Target, N-formylglutamate amidohydrolase from Alphaproteobacteria: MTEHPIVLNPEGRFPGLIVVDHAGTSTPLRFGGLGLAEHWHDTHHFCDLGVAPLARALAERLDAPVILGTVSRLVIDLNRWLDDPRSILTHAEGRLIPGNLSLSDARRKTRQDQIFWPYHATITQLWTRIAARHVDPIFFALHSCTRDFDGQRRPWDGGTIWNESPRLAHALLDALGPSGDLAFGDNQPYSGRDGVYTLDRHTWGSGHRACGFEVSNDLLKTEQGQANWSARLGGALASLAGAELHL

Starting nanobody, numbered sequentially along its chain: EVQLLESGGGEVQPGGSLRLSCAASGFDASSHQSSWYRQAPGKQREWVSTIGLAGSTLYAESVKGRFTISRDNAKNTLYLQMSSLRAEDTAVYYCATPEGYRTGVRNPEYYDYWGQGTLVTVKP

Predicted starting complex, target first:
């Protein structure tokens, strides 16, 4: 039984693809459950809070293809190498994740084969088609992150994530414009220079425009916040796509 | 240790030109938003120009068409090319950079690092 991602607007006219690795909240019982109390569903360890409704708004606003992960990152992290210990966490915030303790190699492989590889195969299929149709397509990985981490309040309202090339990340920051009172990180608070599976796996060596972006999840708690950010990111992405379309 | 050091100020006749430099050390200026500010005697510090990470530029209306901001990544140096100078351009000029990228470029409180300034005097 394969856990398939959600694909929005696969024939969308936006010259790029938006991927949302940590949108998923499913914990299918056939993977043993996680053994977590209900409050875990409200934590950034469980999913990127507010990112799924933001991604759906972007799909509509841009007429963009979007791929959403459906299974919680605690079951398996779609954005980590499979040999990374953080691929399947055993602890979050110092607390055990009982369903992830003592997993056999066979049970790990089942999660990889039924969740991880189908997700990335779906990205490969759709991205290959999109990249063949456009001169300078955009690969965009959307995330959210916590404002408060390890007892410290982060100063960023959002930030870019990149490894191989800063080209799209820097153009995006410039396109977000000089209005308002917002602070953005460039590879902050999390750096793509530490390696990010999804960006690197699908775009390394390609020469295509690729970056991630994370929004502080406190700004995505409300429908108004999600609408504000869909307009802000959507407007910036549309302007960068217009430059590629050469109209 | 982050440092910004301005140079290139001096006296000039009306209509003249000067090029200001801001040498950066302790960080890579090519990965930071950077701005020029100026402060005339008895006045508040005033935003002049900003260059973004991808090289987009913004200018205060009072200098648009006369000043050009640029950056030389190999030298880790920010420039302000000033032409058609007027008496009203007389000020101490500062370069500044925030820790990340800031909207609200006109608000000096958002800039984390400042140089000591270089004086430009345009004779009456």
């Amino acid at each position: 039984m394969t856990e398939h991602p959600i694909v929005l607007n696969p024939e969308g006219r936006f010259p790029g693809l938006i991927v949302v690795d940590h949108a998923g909240t499913s914990t299918p019982l056939r993977f043993g459950g996680l053994g977590l109390a209900e409050h875990w569903h409200d934590t950034h360890h469980f999913c990127d809070l507010g990112v799924a409704p933001l991604a759906r708004a972007l799909a509509e606003r841009l007429d963009a293809p979007v791929i959403l992960g459906t299974v919680s990152r605690l079951v398996i992290d779609l954005n980590r190498w499979l040999d990374d210990p953080r691929s399947i966490l055993t602890h979050a915030e110092g607390r055990l994740i009982p369903g992830n303790l003592s997993l056999s190699d066979a049970r790990r492989k089942t999660r990889q084969d039924q969740i991880f590889w189908p997700y990335h195969a779906t990205i490969t299929q759709l991205w290959t088609r999109i990249a063949a149709r456009h001169v300078d397509p955009i690969f965009f990985a959307l995330h959210s992150c916590t404002r408060d981490f390890d007892g410290q309040r982060r100063p960023w309202d959002g930030g870019t994530i990149w490894n191989e090339s800063p080209r799209l990340a820097h153009a995006l920051l410039d396109a977000l414009g000089p209005s308002g009172d917002l602070a953005f990180g460039d590879n902050q608070p999390y750096s793509g220079r530490d390696g990010v599976y999804t960006l690197d796996r699908h775009t390394w060596g390609s020469g295509h425009r690729a970056c991630g972006f994370e929004v502080s999840n406190d700004l995505l708690k409300t429908e108004q916040g999600q609408a504000n950010w869909s307009a802000r990111l959507g407007g910036a992405l549309a302007s960068l796509a217009g430059a590629e379309l050469h109209l | 240790e982050v440092q910004l050091l301005e140079s290139g100020g001096g006296e000039v006749q009306p209509g003249g030109s000067l090029r200001l430099s801001c040498a950066a050390s302790g960080f890579d200026a090519s990965s930071h938003q950077s701005s020029w500010y100026r402060q005339a005697p008895g006045k508040q510090r005033e935003w002049v120009s900003t260059i973004g990470l991808a090289g987009s530029t913004l200018y205060a209306e009072s200098v648009k068409g006369r000043f050009t901001i640029s950056r030389d990544n190999a030298k880790n140096t920010l420039y302000l090319q000033m032409s058609s100078l007027r008496a009203e351009d007389t000020a101490v000029y500062y370069c500044a950079t925030p820790e990340g990228y800031r909207t609200g470029v006109r608000n000096p409180e958002y800039y984390d690092y400042w140089g000591q300034g270089t004086l430009v005097t345009v004779k009456p």

All structures and shifts in binding described here are a computational model's predictions, not measurements.

## Trial 1

Problem: How does the binder respond to Leu53Asn + Leu58Ile + Thr103Tyr, spanning CDR2 and CDR3?

Solution: Predicted affinity falls sharply, and no reliable pose emerges. In the starting baseline, Leu53 rests against target His170 and Leu58 against target Pro178, while Thr103 hydrogen-bonds to the target backbone at Ser179, Gly180 and Leu182. Tyrosine may be too bulky for that loop, though any of the three changes could be responsible.

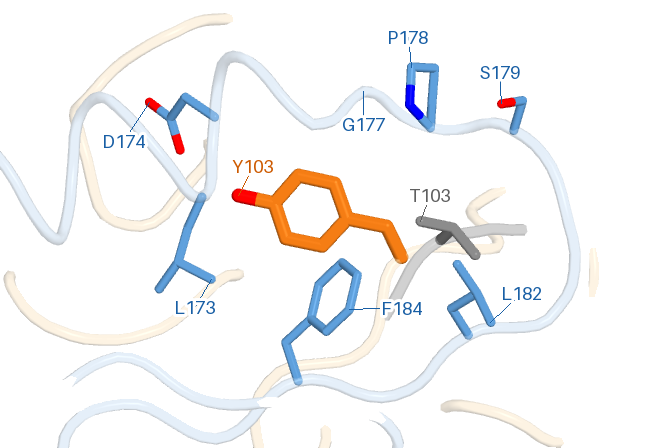
Thr103Tyr overlaid on the baseline pose near target Leu182 and Phe184, with the old side chain gray, the new one orange and target residues blue. Dashes in these pictures mark polar contacts in a single prediction; the text counts only contacts that most of the models share.

## Trial 2

Problem: What follows from Tyr101Asn + Arg102Asn + Val105Glu, all in CDR3?

Solution: The predicted effect is strongly negative, leaving the binder's placement uncertain. Baseline Tyr101 lies against target Leu173 and Phe184, Arg102 forms a salt bridge with target Asp181, and Val105 has no stable contact. Losing the ring and the charge pair may both matter.

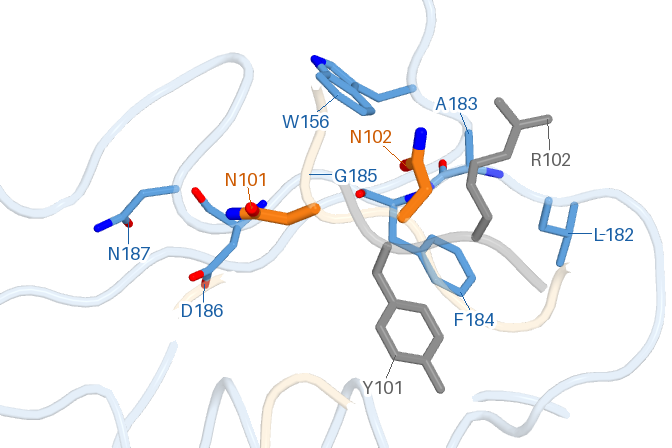
Tyr101Asn + Arg102Asn overlaid on the baseline pose near target Ala183 and Phe184.

## Trial 3

Problem: What does Ala54Arg do in CDR2?

Solution: It is predicted to diminish binding greatly, with no convincing pose. Ala54 sits against target His170 and Asp174 and bonds to the latter through its backbone. Arginine probably cannot fit so close to this helix, despite the nearby negative charge.

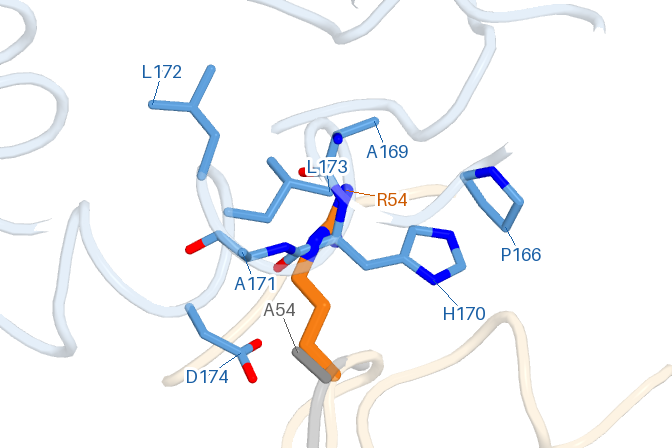
Ala54Arg overlaid on the baseline pose beside target His170 and Asp174.

## Trial 4

Problem: How does the CDR3 change Gly100Leu fare?

Solution: Predicted affinity rises, and this variant becomes the baseline. Glycine only grazes target Trp156 and Phe184, whereas leucine settles against Pro155, Trp156 and Ala183, plausibly burying more nonpolar surface. Binder Tyr101 also gains a hydrogen bond to target Asp174, while binder Leu58 loses contact with target Pro178.

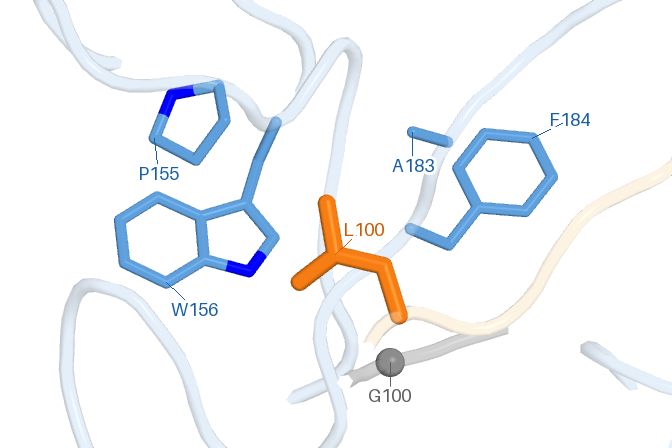
Gly100Leu with target Pro155, Trp156, Ala183 and Phe184.

## Trial 5

Problem: What happens with Asp28Thr in CDR1?

Solution: Predicted affinity decreases. Neither residue contacts the target consistently, so there is no direct explanation. Elsewhere, alongside a few gains, binder Leu53 loses its contact with target Asp186 and binder Leu100 with target Trp156.

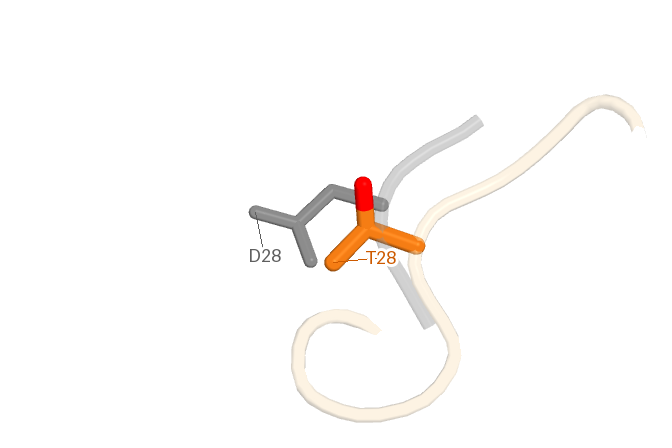
Asp28Thr, with no target residue near enough to draw.

## Trial 6

Problem: What is the effect of Leu100Asp in CDR3?

Solution: Predicted affinity falls steeply, and the complex has no dependable pose. Leucine covers target Pro155, Trp156 and Ala183. Aspartate is similar in size but charged, and is probably costly to strip of water against this nonpolar patch.

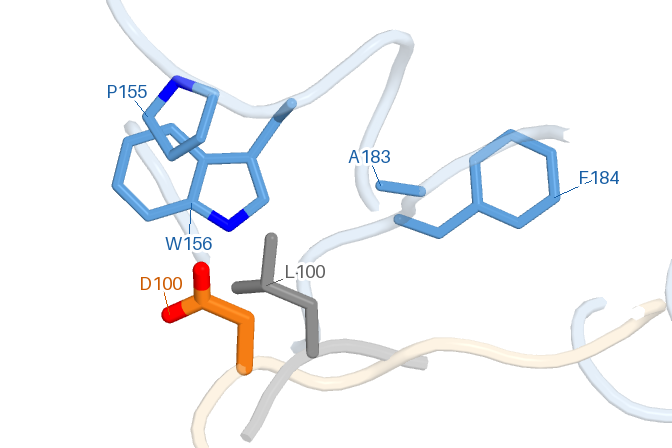
Leu100Asp overlaid on the baseline pose near target Pro155, Trp156 and Ala183.

## Trial 7

Problem: How does Arg102Met in CDR3 compare with the baseline?

Solution: The predicted effect is negative. Methionine keeps arginine's contact with target Ala183 and adds Trp156, but the pose shifts. Binder Leu100 parts from target Ala183 and binder Tyr101 from target Leu173, suggesting that the new contact comes at its neighbors' expense.

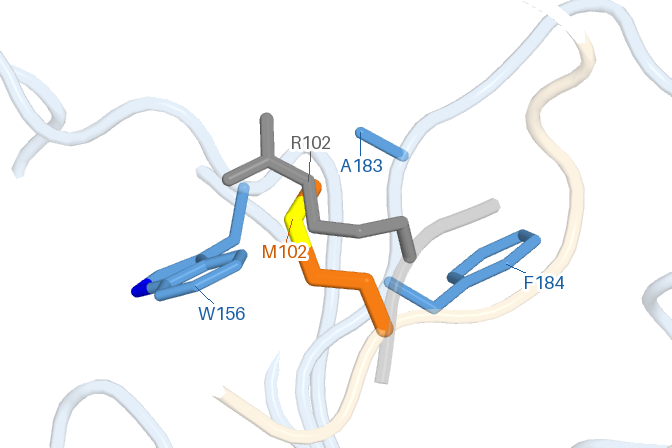
Arg102Met near target Trp156 and Ala183, with the old binder overlaid on the new pose.

## Trial 8

Problem: What does Gly52Lys in CDR2 bring?

Solution: It brings a large decrease in predicted affinity and no trustworthy pose. Gly52 only brushes target Asp174. Although lysine offers the opposite charge, its long side chain may disturb the adjoining binder backbone that holds this aspartate.

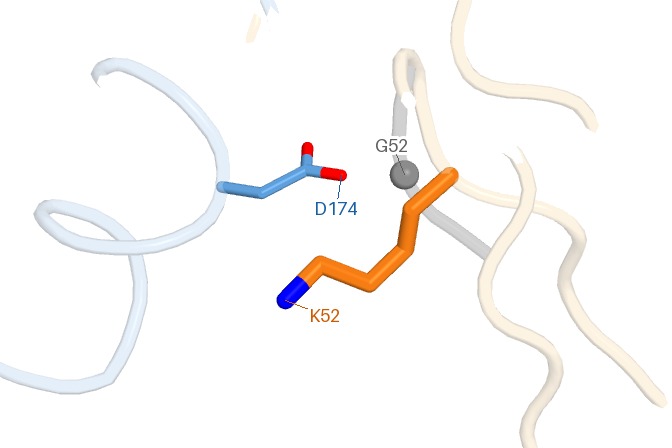
Gly52Lys beside target Asp174.

## Trial 9

Problem: How does Gly52Tyr fare at the same position?

Solution: Predicted affinity falls, though less than with lysine. Tyrosine leans on target Asp174 and Gly177 and hydrogen-bonds to the latter's backbone, but binder Leu53 and Ala54 lose target Asp186 and Ala171, respectively. Both results suggest that a large side chain here unsettles CDR2.

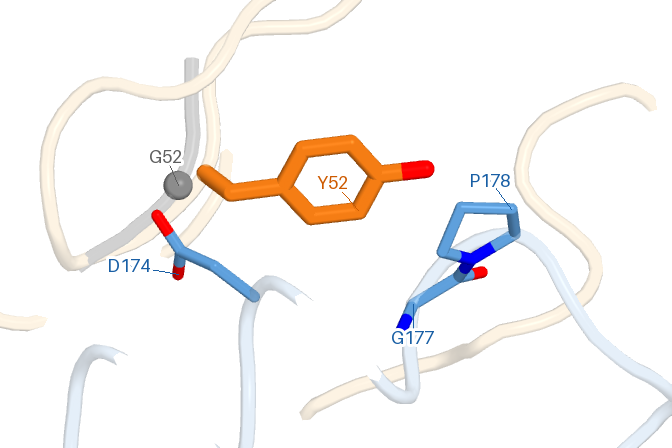
Gly52Tyr with target Asp174, Gly177 and Pro178.

## Trial 10

Problem: What results from Arg102Trp in CDR3?

Solution: The change is predicted to diminish binding. Tryptophan touches target Ala183 as arginine does, but binder Leu100 loses target Pro155, and binder Tyr110 loses its hydrogen bond to target Asp181. Arginine's charge may suit the surroundings of Asp181 better than tryptophan or methionine does.

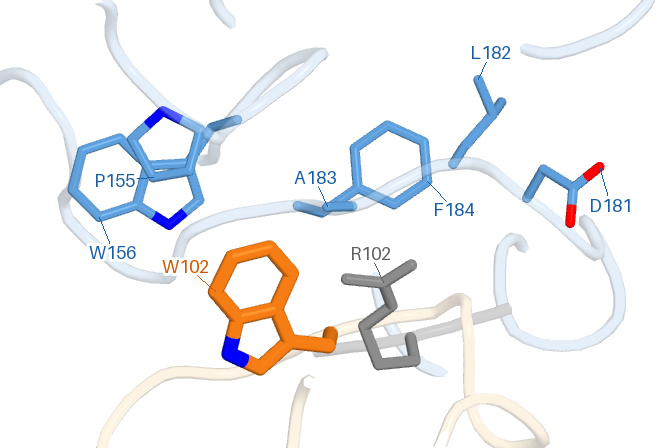
Arg102Trp near target Pro155, Asp181 and Ala183.

## Trial 11

Problem: What does Ser56Tyr + Arg102Leu + Thr103Ser do across CDR2 and CDR3?

Solution: Predicted affinity decreases greatly, and no clear pose remains. In the baseline, Ser56 hydrogen-bonds to target Asp174, Arg102 touches target Ala183, and Thr103 nestles against target Gly177, Ser179 and Phe184. Serine keeps threonine's hydroxyl but lacks its methyl group, though its share of the loss is unknown.

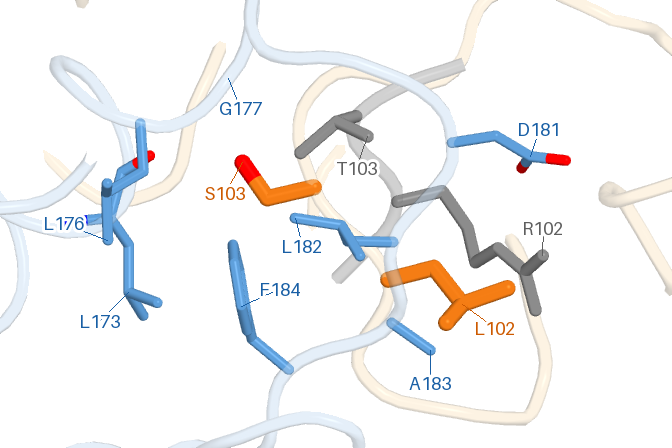
Arg102Leu + Thr103Ser overlaid on the baseline pose near target Gly177, Ala183 and Phe184.

## Trial 12

Problem: What is the outcome of Leu100Met + Arg102Leu + Thr103Leu in CDR3?

Solution: The predicted effect is heavily negative, with no reliable placement. The changes alter both binder contacts with target Ala183 and remove the Thr103 hydroxyl that bonds to the target backbone from Ser179 to Leu182. That loss is a plausible cause, but it is not tested alone.

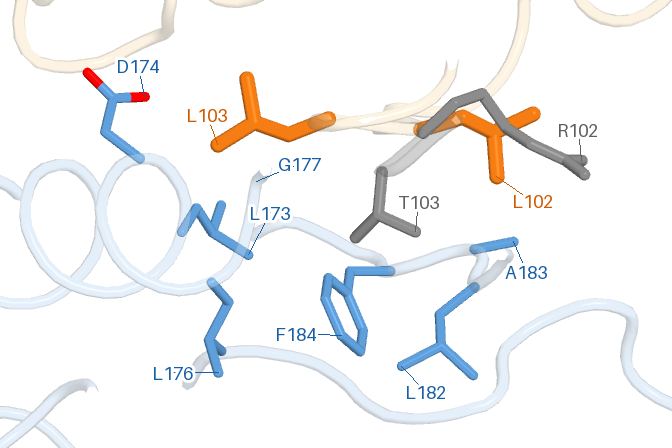
Arg102Leu + Thr103Leu overlaid on the baseline pose near target Leu182, Ala183 and Phe184.

## Trial 13

Problem: What happens with Gly104Asn in CDR3?

Solution: Predicted affinity rises sharply, and the change joins the baseline. Glycine scarcely reaches target Gly180, whereas asparagine rests against Asp181, and binder Thr103 gains packing with target Leu182. A polar side chain seems suited to this acidic spot, and replacing flexible glycine may also steady the loop.

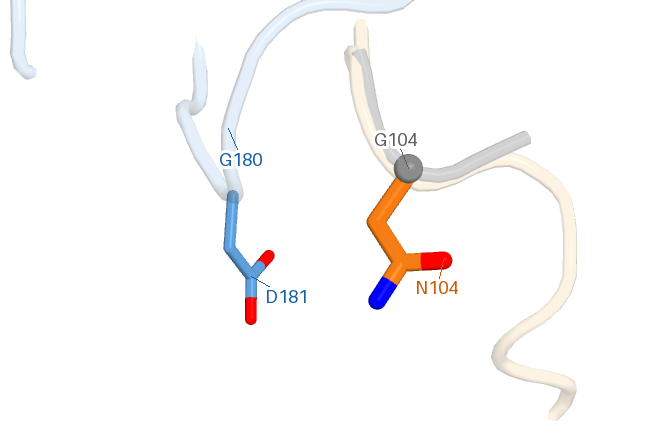
Gly104Asn with target Gly180 and Asp181.

## Trial 14

Problem: How does Asp28Thr + Ala29Phe + Leu58Gln fare across CDR1 and CDR2?

Solution: The combination is predicted to boost binding, and all three changes are carried forward. None of these positions has a lasting target contact before or after, but binder Ser31 gains a hydrogen bond to target Asp186, perhaps through an adjustment of CDR1. No single change can take the credit, and Asp28Thr alone is unfavorable on an earlier baseline.

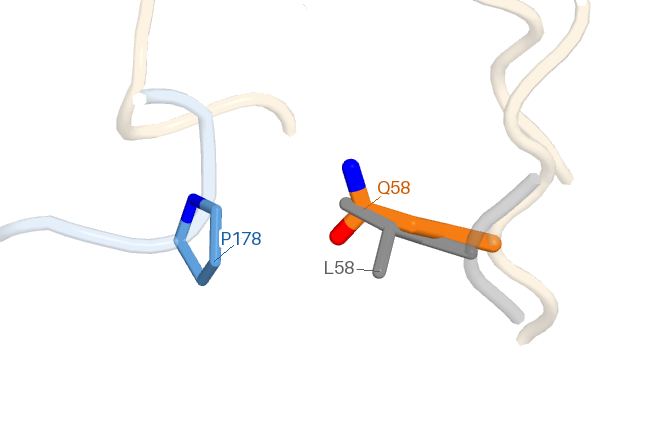
Leu58Gln near target Pro178.

## Trial 15

Problem: What follows from Ala54Leu + Tyr101Phe + Asn104Gly in CDR2 and CDR3?

Solution: Predicted affinity falls a long way, and the pose becomes uncertain. Leucine may crowd target His170, Ala171 and Asp174, where alanine fits, and phenylalanine lacks the hydroxyl that bonds to target Leu173 and Asp174. Asn104Gly removes the side chain touching target Asp181 and reverses a large predicted gain, so it probably contributes.

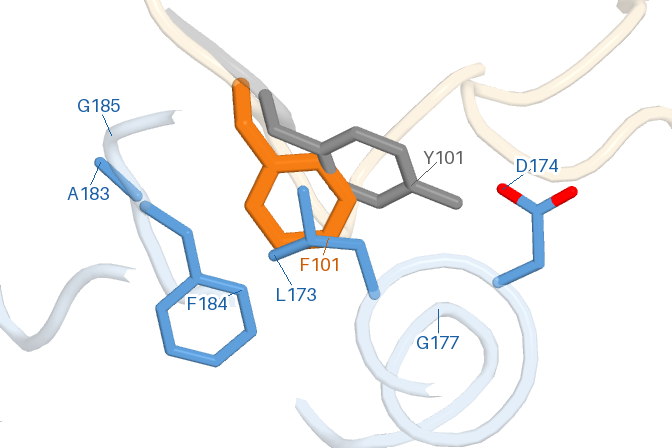
Tyr101Phe overlaid on the baseline pose near target Leu173, Asp174 and Phe184.

## Trial 16

Problem: What does Ser56Arg do in CDR2?

Solution: Predicted affinity is essentially unchanged, so the baseline keeps serine. Arginine retains the backbone hydrogen bond to target Asp174, trades serine's side-chain bond for one to that residue's backbone, and reaches target Pro178. Binder Thr103 loses a bond to the backbone of target Asp181, so gains and losses may cancel.

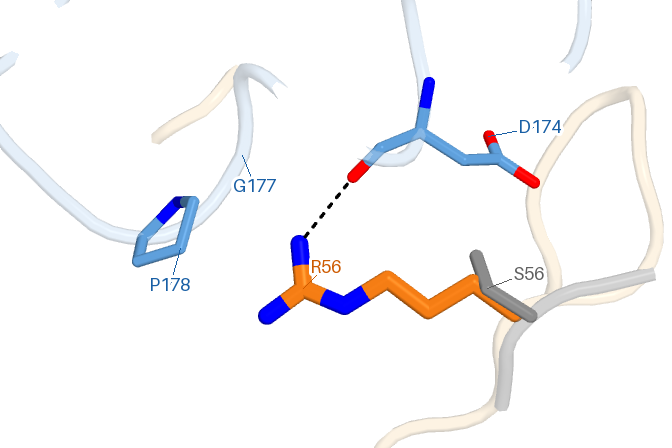
Ser56Arg with target Asp174, Gly177 and Pro178.

## Trial 17

Problem: How does Gly55Lys + Ser56Ala + Tyr101Phe, in CDR2 and CDR3, compare with the baseline?

Solution: The predicted effect is about neutral, and the baseline stands. Binder positions 55 and 56 keep their backbone bonds to target Asp174. The hydroxyl bonds of Ser56 and Tyr101 disappear, but phenylalanine stays against target Leu173 and Phe184 and adds packing with Asp174 and Gly177. Backbone and ring appear to matter more than these hydroxyls.

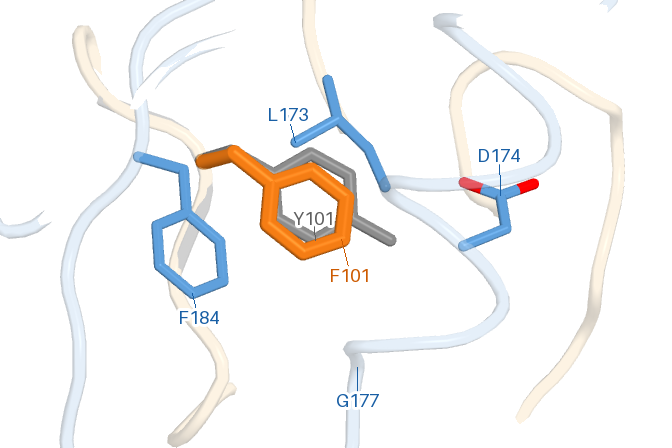
Tyr101Phe with target Leu173, Asp174, Gly177 and Phe184.

## What this target favors

The best design comes from trial 14. It carries Asp28Thr + Ala29Phe + Leu58Gln + Gly100Leu + Gly104Asn, and its predicted affinity is far above that of the start.

Final nanobody: EVQLLESGGGEVQPGGSLRLSCAASGFTFSSHQSSWYRQAPGKQREWVSTIGLAGSTQYAESVKGRFTISRDNAKNTLYLQMSSLRAEDTAVYYCATPELYRTNVRNPEYYDYWGQGTLVTVKP

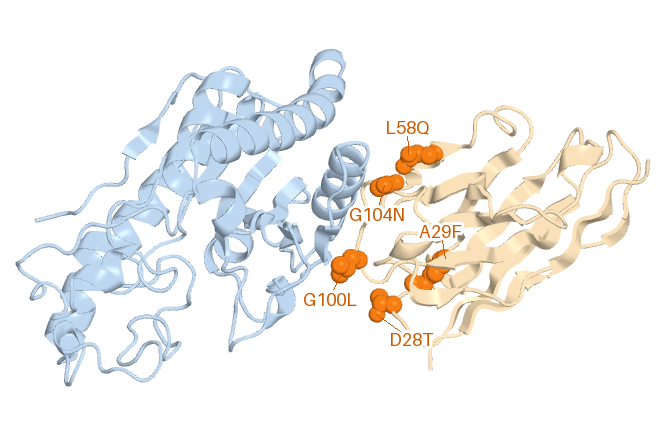
The final complex, with the target pale blue, the binder pale orange and side chains that differ from the start as orange spheres.

In CDR3, the predictions favor a nonpolar side chain such as Leu100 against target Pro155, Trp156 and Ala183, and an aromatic ring at binder position 101 against target Leu173 and Phe184. They prefer arginine at binder position 102 to methionine or tryptophan, and asparagine at 104, which joins binder Tyr110 on target Asp181. Binder Thr103 looks worth keeping for its bonds to the target loop's backbone, although it is only ever changed in combination.

In CDR2, they favor preserving the backbone of residues 53 to 56 around target Asp174, with small residues at 52 and 54 and more freedom at 55 and 56. They disfavor bulk at 52 or 54, a negative charge at 100, and glycine at 100 or 104.